Q: A phenylalanine on a target helix lies among several of this nanobody's side chains. The target is an OmpR/PhoB-type domain-containing protein from Sphingomonadales.

Target: MLSNHNFIPDVTACFCPNCGCNLRESERLAYGNIVIDERGDLWFEGQPLLLTRCQHLIVEALVRAKGRGLTRSFLATIIGGEIYDQTISKYIQRARDSFRHIEPGFDQITSLRGFGAYRWECRTSL

Starting nanobody: EVQLVESGGGLVQPGGSLRLSCAASGGDANLNEVGWFRQAPGKEREFVAAIDSPIGFTAYADSVKGRFTISADNSKNTAYLQMNSLKPEDTAVYYCAKIRSGGKFDWGQGTLVTVSS

In silico complex, binder last:
């Protein structure tokens, strides 16, 4: 795609040699009540959400898909695919449990029955 | 039965670029969900990149993020892997895989990429 999108002038400062600041604002995503910050950390309703590596990768993918469904097979592929004593549904449940420590009514990871897929449901803050 | 054929591999110097192609033909030749994997000599096959073309979603292994770009052209049943800033550690046989339900793959035969001075 043509990338004539106009951030270009100072986004090159992502090689800032002085401070090592993360200058990649284009990777930050705020999507309703969840934020993926410039370092890749997850914030849910303003609180940090700490997940294991596989859970983190799955949740980040679902959020960046912005409500589009991702199949279990696709999610398994992105977390390595080769190591699977655990199923994607177990990782999803553990992620839900972690969200529920922040919001007991958490319901924003939806199973798409019949498609073997999951999606992130966008909700406004509060 | 779908058949996948990779092409575009070869010998390249460090810092160079290559573009791999994966063409699907035969039975169900759609490449709606496609992964690229690689296997270096004496090592296990590892994930490189994947694309879900209908939704326009891509994912990358940490070791290639920012250097490799996966894409697909559904009208040609072909997926691509643009590999930039190649390093000797990228030397491997690269395989494309059609991702199917249940975590099953249809694999290509592979194309060799060698990054060496």
């Amino acid at each position: 795609m043509l990338s004539n999108h106009n951030f270009i002038p100072d986004v090159t400062a992502c090689f800032c040699p002085n401070c090592g600041c993360n200058l990649r604002e284009s990777e930050r995503l705020a999507y309703g009540n969840i934020v993926i910050d410039e370092r890749g950390d997850l914030w849910f309703e303003g609180q940090p959400l700490l997940l294991t590596r596989c859970q983190h990768l799955i949740v980040e993918a679902l959020v960046r898909a912005k409500g589009r469904g991702l199949t279990r097979s696709f999610l398994a592929t992105i977390i390595g695919g080769e190591i699977y004593d655990q199923t994607i549904s177990k990782y999803i449940q553990r992620a839900r449990d972690s969200f529920r420590h922040i919001e007991p009514g958490f319901d924003q990871i939806t199973s798409l029955r019949g498609f073997g897929a999951y999606r992130w449901e966008c909700r406004t803050s509060l | 039965e779908v058949q996948l054929v990779e092409s575009g591999g070869g010998l390249v110097q460090p810092g160079g670029s290559l573009r791999l192609s994966c063409a699907a033909s035969g039975g169900d030749a759609n490449l709606n969900e496609v992964g690229w994997f690689r296997q270096a000599p004496g090592k296990e096959r590892e994930f490189v990149a994947a694309i879900d073309s209908p939704i326009g979603f891509t994912a990358y292994a940490d070791s290639v993020k920012g250097r490799f770009t996966i894409s697909a052209d559904n009208s040609k049943n072909t997926a691509y892997l643009q590999m930039n800033s190649l390093k000797p550690e990228d030397t491997a046989v690269y395989y494309c895989a059609k991702i199917r339900s249940g975590g099953k793959f249809d694999w290509g035969q592979g194309t060799l990429v060698t990054v060496s001075s």

How do they meet?

A: The structures and outcomes here are all computed, and none is confirmed by experiment. Numbering is sequential along each chain, with no antibody scheme. That phenylalanine, target F74, touches binder E33, A50, D52 and F57. Binder framework residues rest on target T77 and I78, while the CDR2 and CDR3 backbones hydrogen-bond to target R68 and S73, respectively.

Q: What happens when the binder takes E33D, I55M and R100E together?

A: Predicted binding is much weaker. Originally, binder E33 hydrogen-bonds to target T71, and binder I55 and R100 make backbone hydrogen bonds to target R68 and S73. The mutant cannot be placed reliably, and no single edit can be blamed.

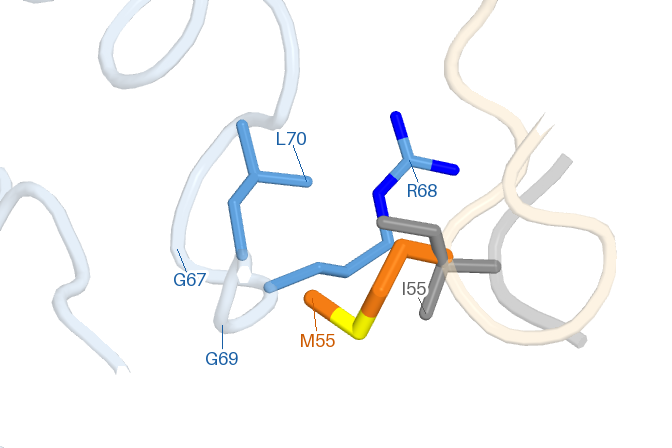
I55M is laid onto the earlier pose, with the old side chain gray, the new one orange, and target G67, R68, G69 and L70 blue. Each close-up shows one of several predicted models, with close polar atoms joined by dashes; only those that persist from model to model count as bonds in the text.

Q: And R100S alone?

A: It underperforms in silico. Binder R100 bonds to target S73 through its backbone, which serine could also do. With the mutant's pose uncertain, the contacts do not explain the loss.

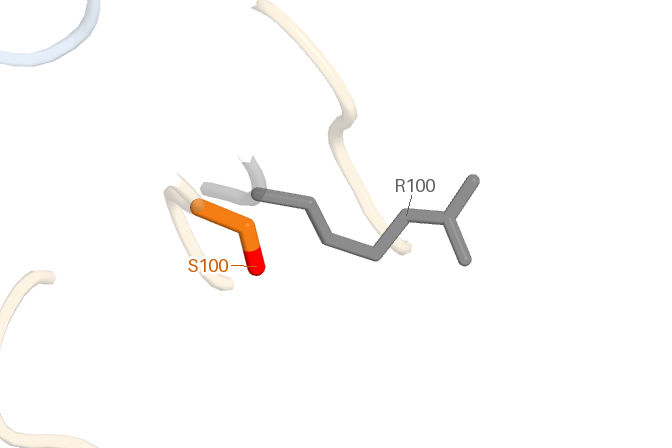
R100S is shown with no target residue close enough to draw.

Q: What about A50I, in CDR2?

A: This mutant is expected to be a much weaker binder. The small binder A50 sits against target F74. No dependable pose emerges with isoleucine, whose branched side chain may need more room than is available.

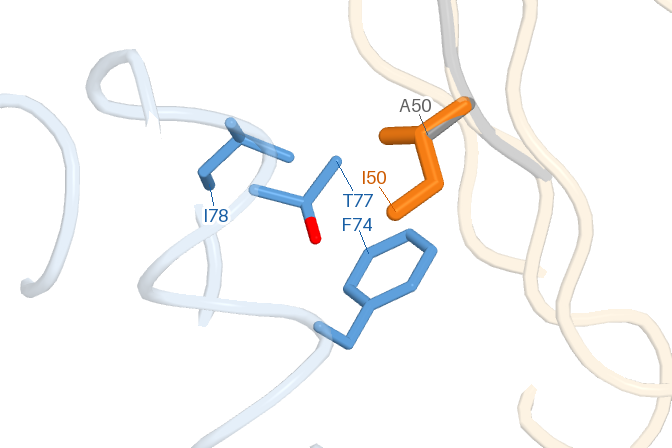
A50I is overlaid on the earlier pose beside target F74, T77 and I78.

Q: How do I55M, F57R and S101R fare together?

A: They are predicted to destabilize the complex greatly. Binder F57 lies against target A61, R64, A65, L70 and F74, while binder I55 meets target R68 and binder S101 grazes target S73. Putting a charge into the largely nonpolar patch around F57 could be costly, but the mutant's placement is unresolved and the edits are not separated.

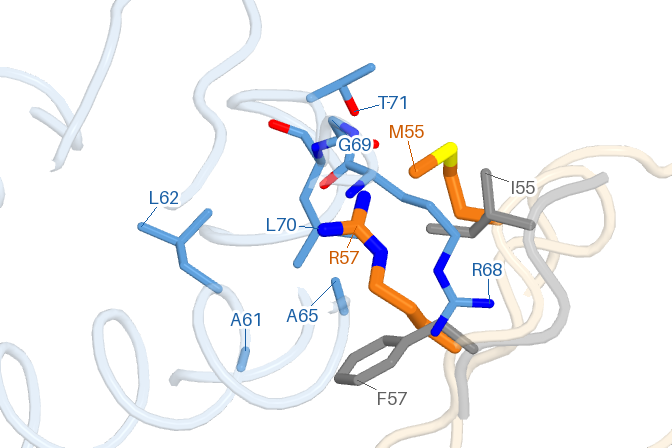
F57R and I55M are laid onto the earlier pose near target A61, A65, R68 and L70.

Q: What does I99S do in CDR3?

A: It underperforms badly in silico. Binder I99 nestles against target S73 and T77. Serine gives no trustworthy pose, plausibly because a small polar side chain cannot replace that hydrophobic packing.

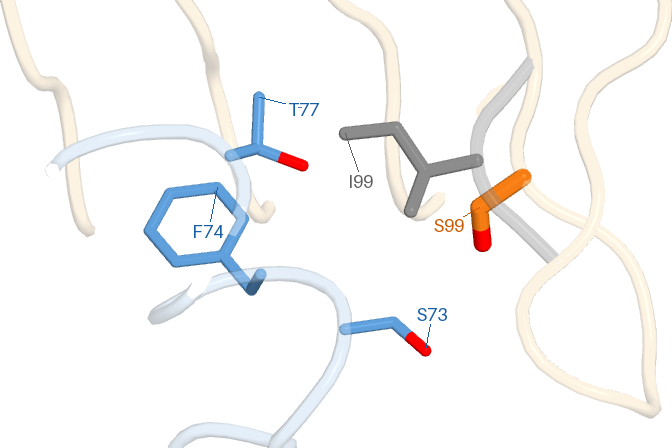
I99S is superimposed on the earlier pose with target S73, F74 and T77.

Q: And E33S with G102Y and G103L?

A: Predicted binding is far weaker. Binder E33 contacts target T71 and F74, and both glycines make backbone hydrogen bonds to target S73. Bulky replacements might distort CDR3, though three edits and an uncertain pose leave the cause open.

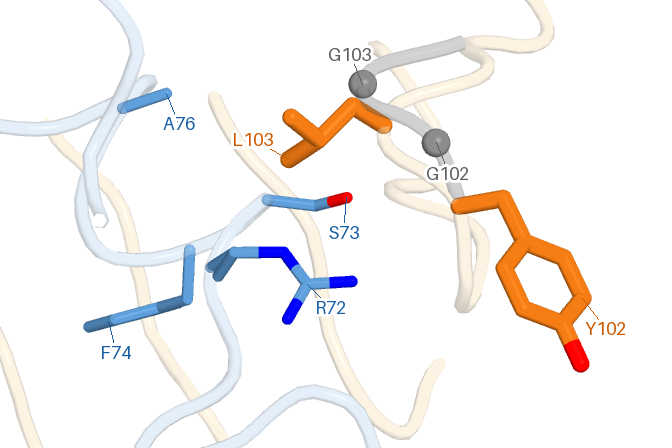
G102Y and G103L are laid onto the earlier pose near target R72, S73, F74 and A76.

Q: What comes of D52N?

A: The mutant is expected to be a stronger binder, and it replaces the starting design as the running best. Both aspartate and asparagine lie against target F74. Their shapes are similar, so the gain may come from removing a negative charge beside a nonpolar ring.

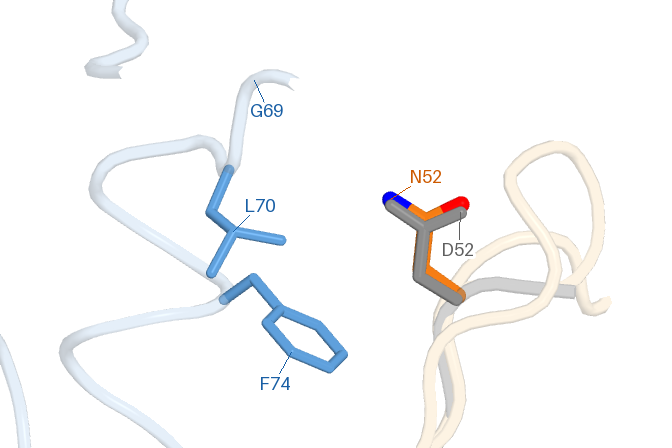
D52N is shown with target G69, L70 and F74.

Q: On that background, what does G102S do?

A: Predicted binding is weaker. The backbone hydrogen bond from binder G102 to target S73 disappears, serine finds no lasting contact, and neighboring binder G103 loses its bond to the same residue. Glycine may allow a loop shape that supports those bonds in this design.

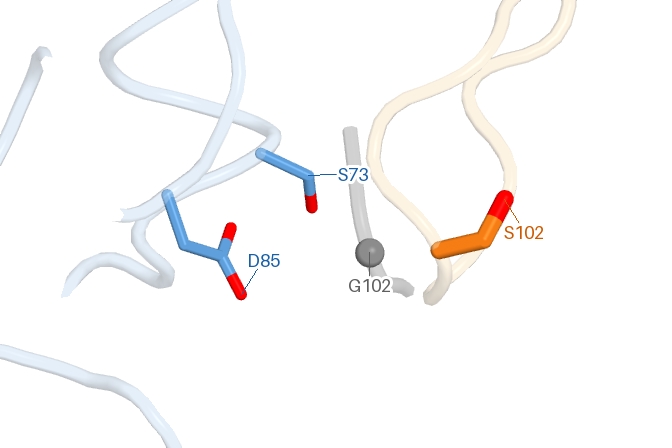
G102S appears with target S73 and D85.

Q: What about G35Y, in CDR1?

A: It is predicted to destabilize the complex severely. Binder G35 only brushes target T77, and the tyrosine mutant has no reliable placement. The space above the glycine is probably too tight for a ring.

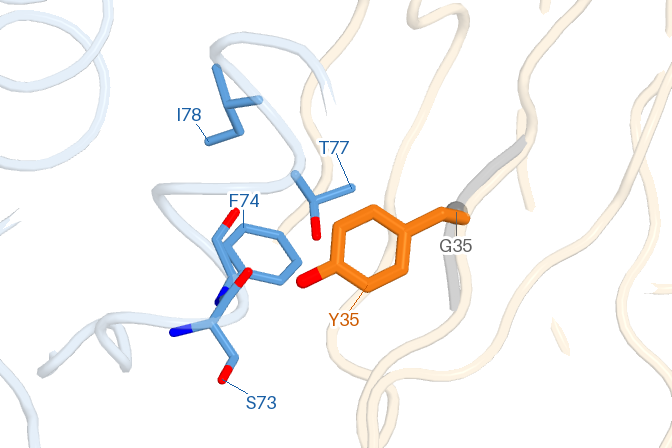
G35Y is overlaid on the earlier pose beside target S73, F74, T77 and I78.

Q: And G56D, in CDR2?

A: It outperforms in silico and joins D52N in the running best. Binder G56 hardly reaches target R68, whereas D56 makes a backbone hydrogen bond to it. Replacing glycine may steady the loop, and a negative charge may suit the nearby arginine, though no salt bridge appears.

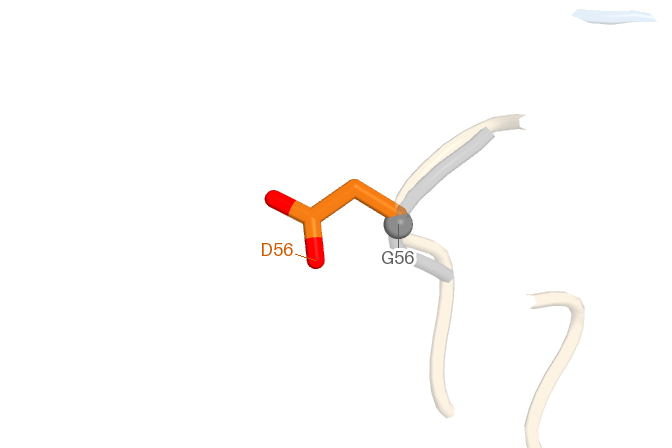
G56D is shown without target residues, none being near enough to draw.

Q: What happens with T58A, S101G and F105Y?

A: Together they are predicted to stabilize the complex, and all three enter the running best. Binder Y105 keeps the phenylalanine's packing against target T77 and G81 and adds a hydrogen bond to T77. Before and after, binder position 58 has no persistent contact and position 101 only skims target S73. The pose shifts, and binder R100 and G103 lose their backbone bonds to target S73. The tyrosine hydroxyl is a plausible contributor, but no mutant isolates it.

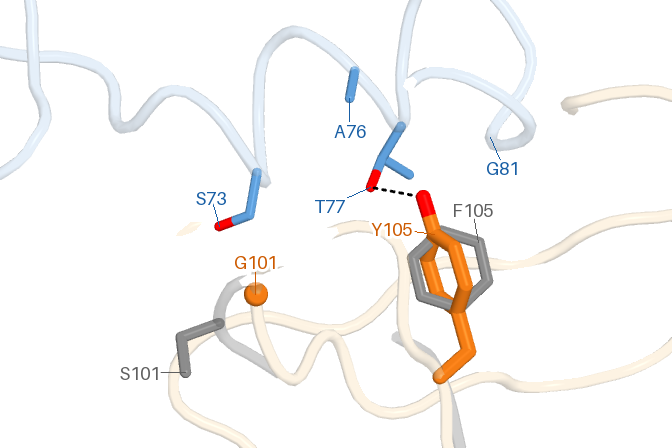
F105Y and S101G are shown near target S73, A76, T77 and G81, with the old binder laid onto the new pose.

Q: How does D56E compare?

A: Predicted binding is essentially unchanged, so D56 stays. Glutamate keeps the backbone hydrogen bond to target R68, suggesting that the length of the acidic side chain matters little.

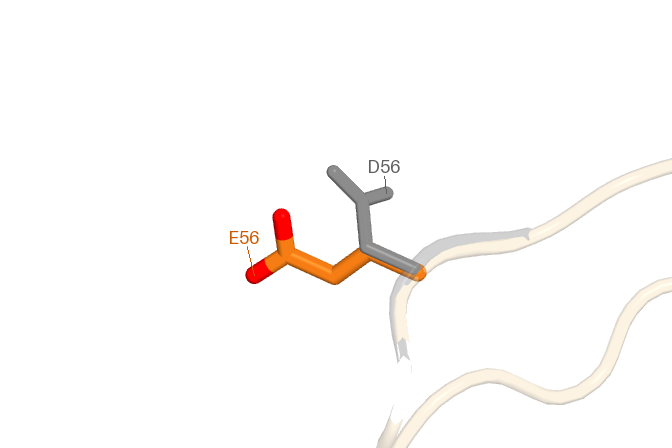
D56E appears with no target residue within drawing range.

Q: What does F57Y do?

A: This mutant is expected to be a weaker binder. In the running best, binder F57 touches target A61, R64, A65, R68, L70 and F74; tyrosine loses A65 and R68. The pose moves, breaking the backbone bonds from binder I55 and D56 to target R68 and a salt bridge between binder K65 and target E60. The added hydroxyl seems to fit this patch poorly.

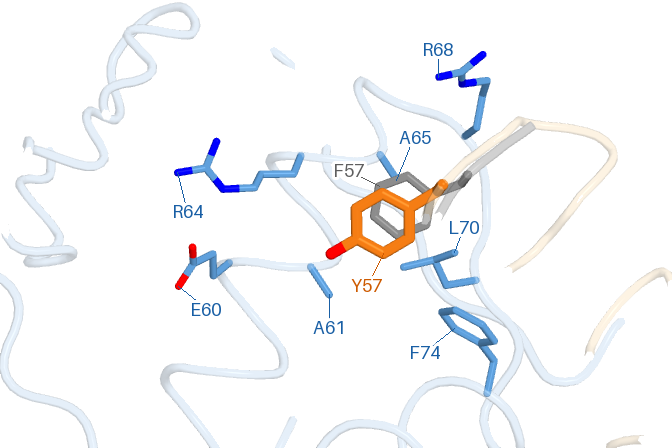
F57Y is shown among target A61, R64, A65, R68, L70 and F74.

Q: And F57I, I99L and G102L together?

A: They underperform by a wide margin in silico. Binder I57 retains only target R64 and A65. Binder L99 trades target S73 for F74 while keeping T77, and binder L102 rests on target Y84 and D85, where glycine only grazed D85. The backbone bonds to target R68 vanish, as does binder E33's packing against target F74. Losing the ring may be responsible, but the edits are confounded.

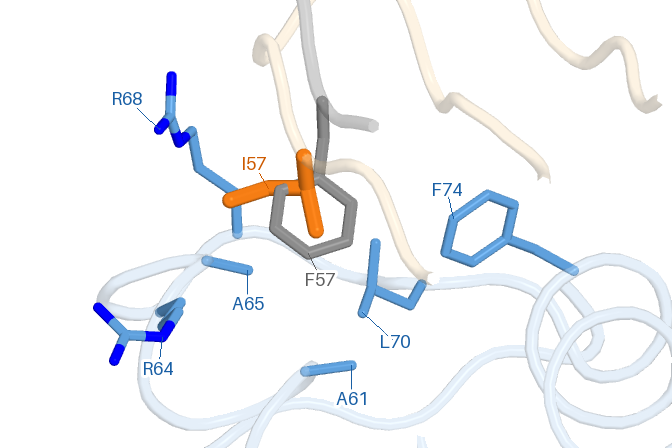
F57I appears with target A61, R64, A65, R68, L70 and F74.

Q: What about F57W alone?

A: Predicted binding is much weaker. Tryptophan keeps target A61, R64 and F74 and reaches E60 and I78, but leaves A65, R68 and L70. The shifted binder gains contacts, including a salt bridge from its D62 to target R53, yet loses the backbone bonds to target R68 and the salt bridge to target E60. The larger ring apparently forces a less favorable seating.

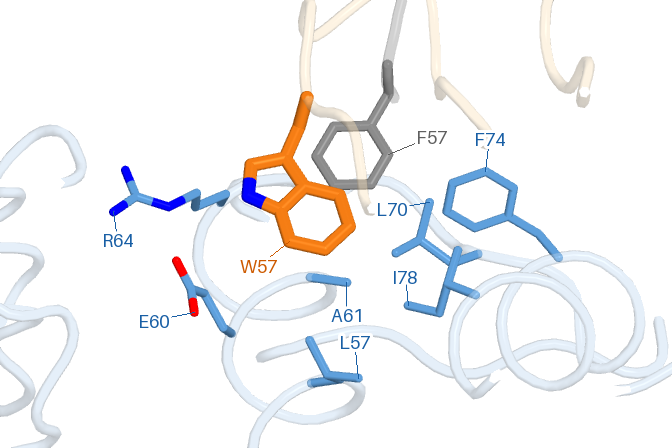
F57W is shown among target E60, A61, R64, L70, F74 and I78.

Q: How does G102R fare?

A: It performs about the same in silico and is not kept. Binder G102 now only brushes target D85, and arginine makes just glancing contacts with target S73, Y84 and D85. This tolerance, unlike the result for G102S, may reflect a loop that no longer relies on its bonds to target S73.

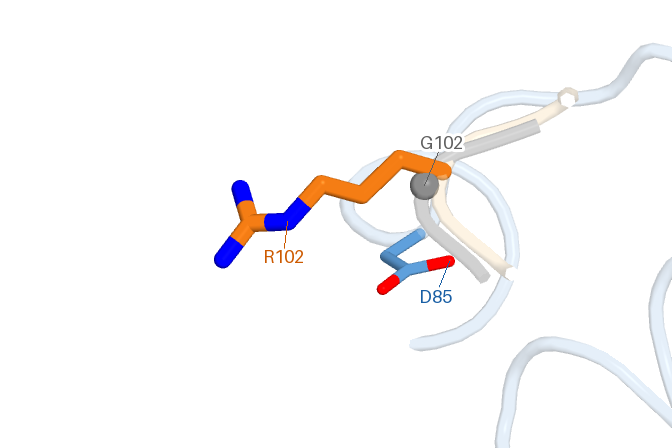
G102R appears beside target D85.

Q: And E33M?

A: Predicted binding is comparable, and E33 stays. Methionine gives up the hydrogen bond to target T71 but still lies against target F74. That bond may be dispensable, or nonpolar packing may compensate for it.

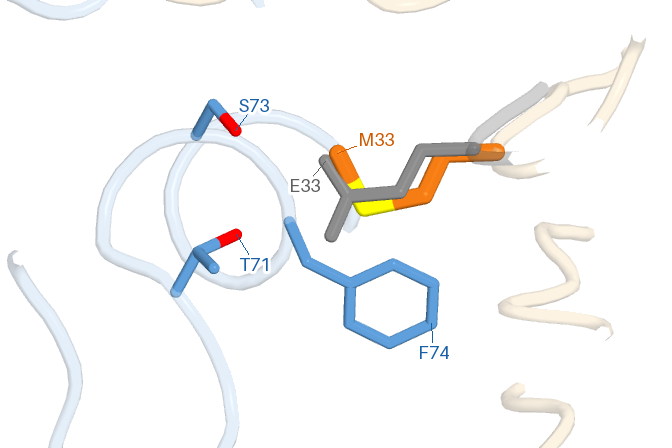
E33M is shown with target T71, S73 and F74.

Q: Which design is best overall?

A: The one carrying D52N, G56D, T58A, S101G and F105Y. It is expected to be a far stronger binder than the starting design, and its interface is modelled with confidence.

Its sequence: EVQLVESGGGLVQPGGSLRLSCAASGGDANLNEVGWFRQAPGKEREFVAAINSPIDFAAYADSVKGRFTISADNSKNTAYLQMNSLKPEDTAVYYCAKIRGGGKYDWGQGTLVTVSS

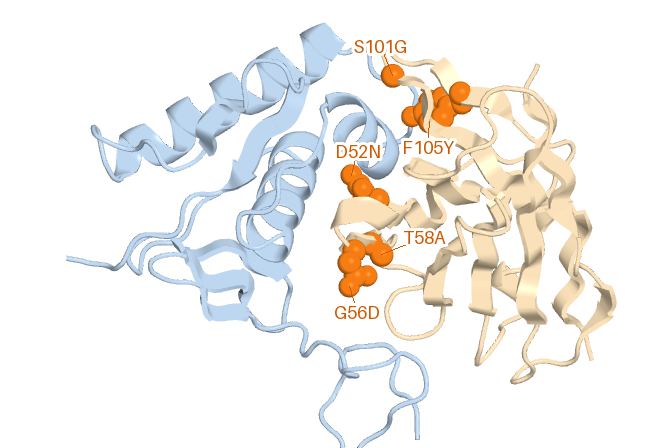
The whole final complex has the target pale blue, the binder pale orange, and the side chains that differ from the start as orange spheres.

Q: What does this target want from a binder?

A: The predictions favor a snug, mostly nonpolar surface over target F74, T77 and I78. On the binder, that means a small A50, a neutral N52 and a hydrophobic I99, alongside the unedited framework rings F37 and F47. Phenylalanine is the best residue tried at binder position 57, where it spans target A61, A65, L70 and F74.

Around that core, the favored design has backbone bonds from binder I55 and an acidic residue 56 to target R68, and a salt bridge from binder K65 to target E60. Binder Y105 hydrogen-bonds to target T77, though its separate value is unknown. Binder position 33 accepts methionine, and position 102 accepts arginine in the final design.

The predictions argue against bulk at binder positions 35 and 50, serine at 99 or 100, and enlarging the ring at 57, even by a hydroxyl.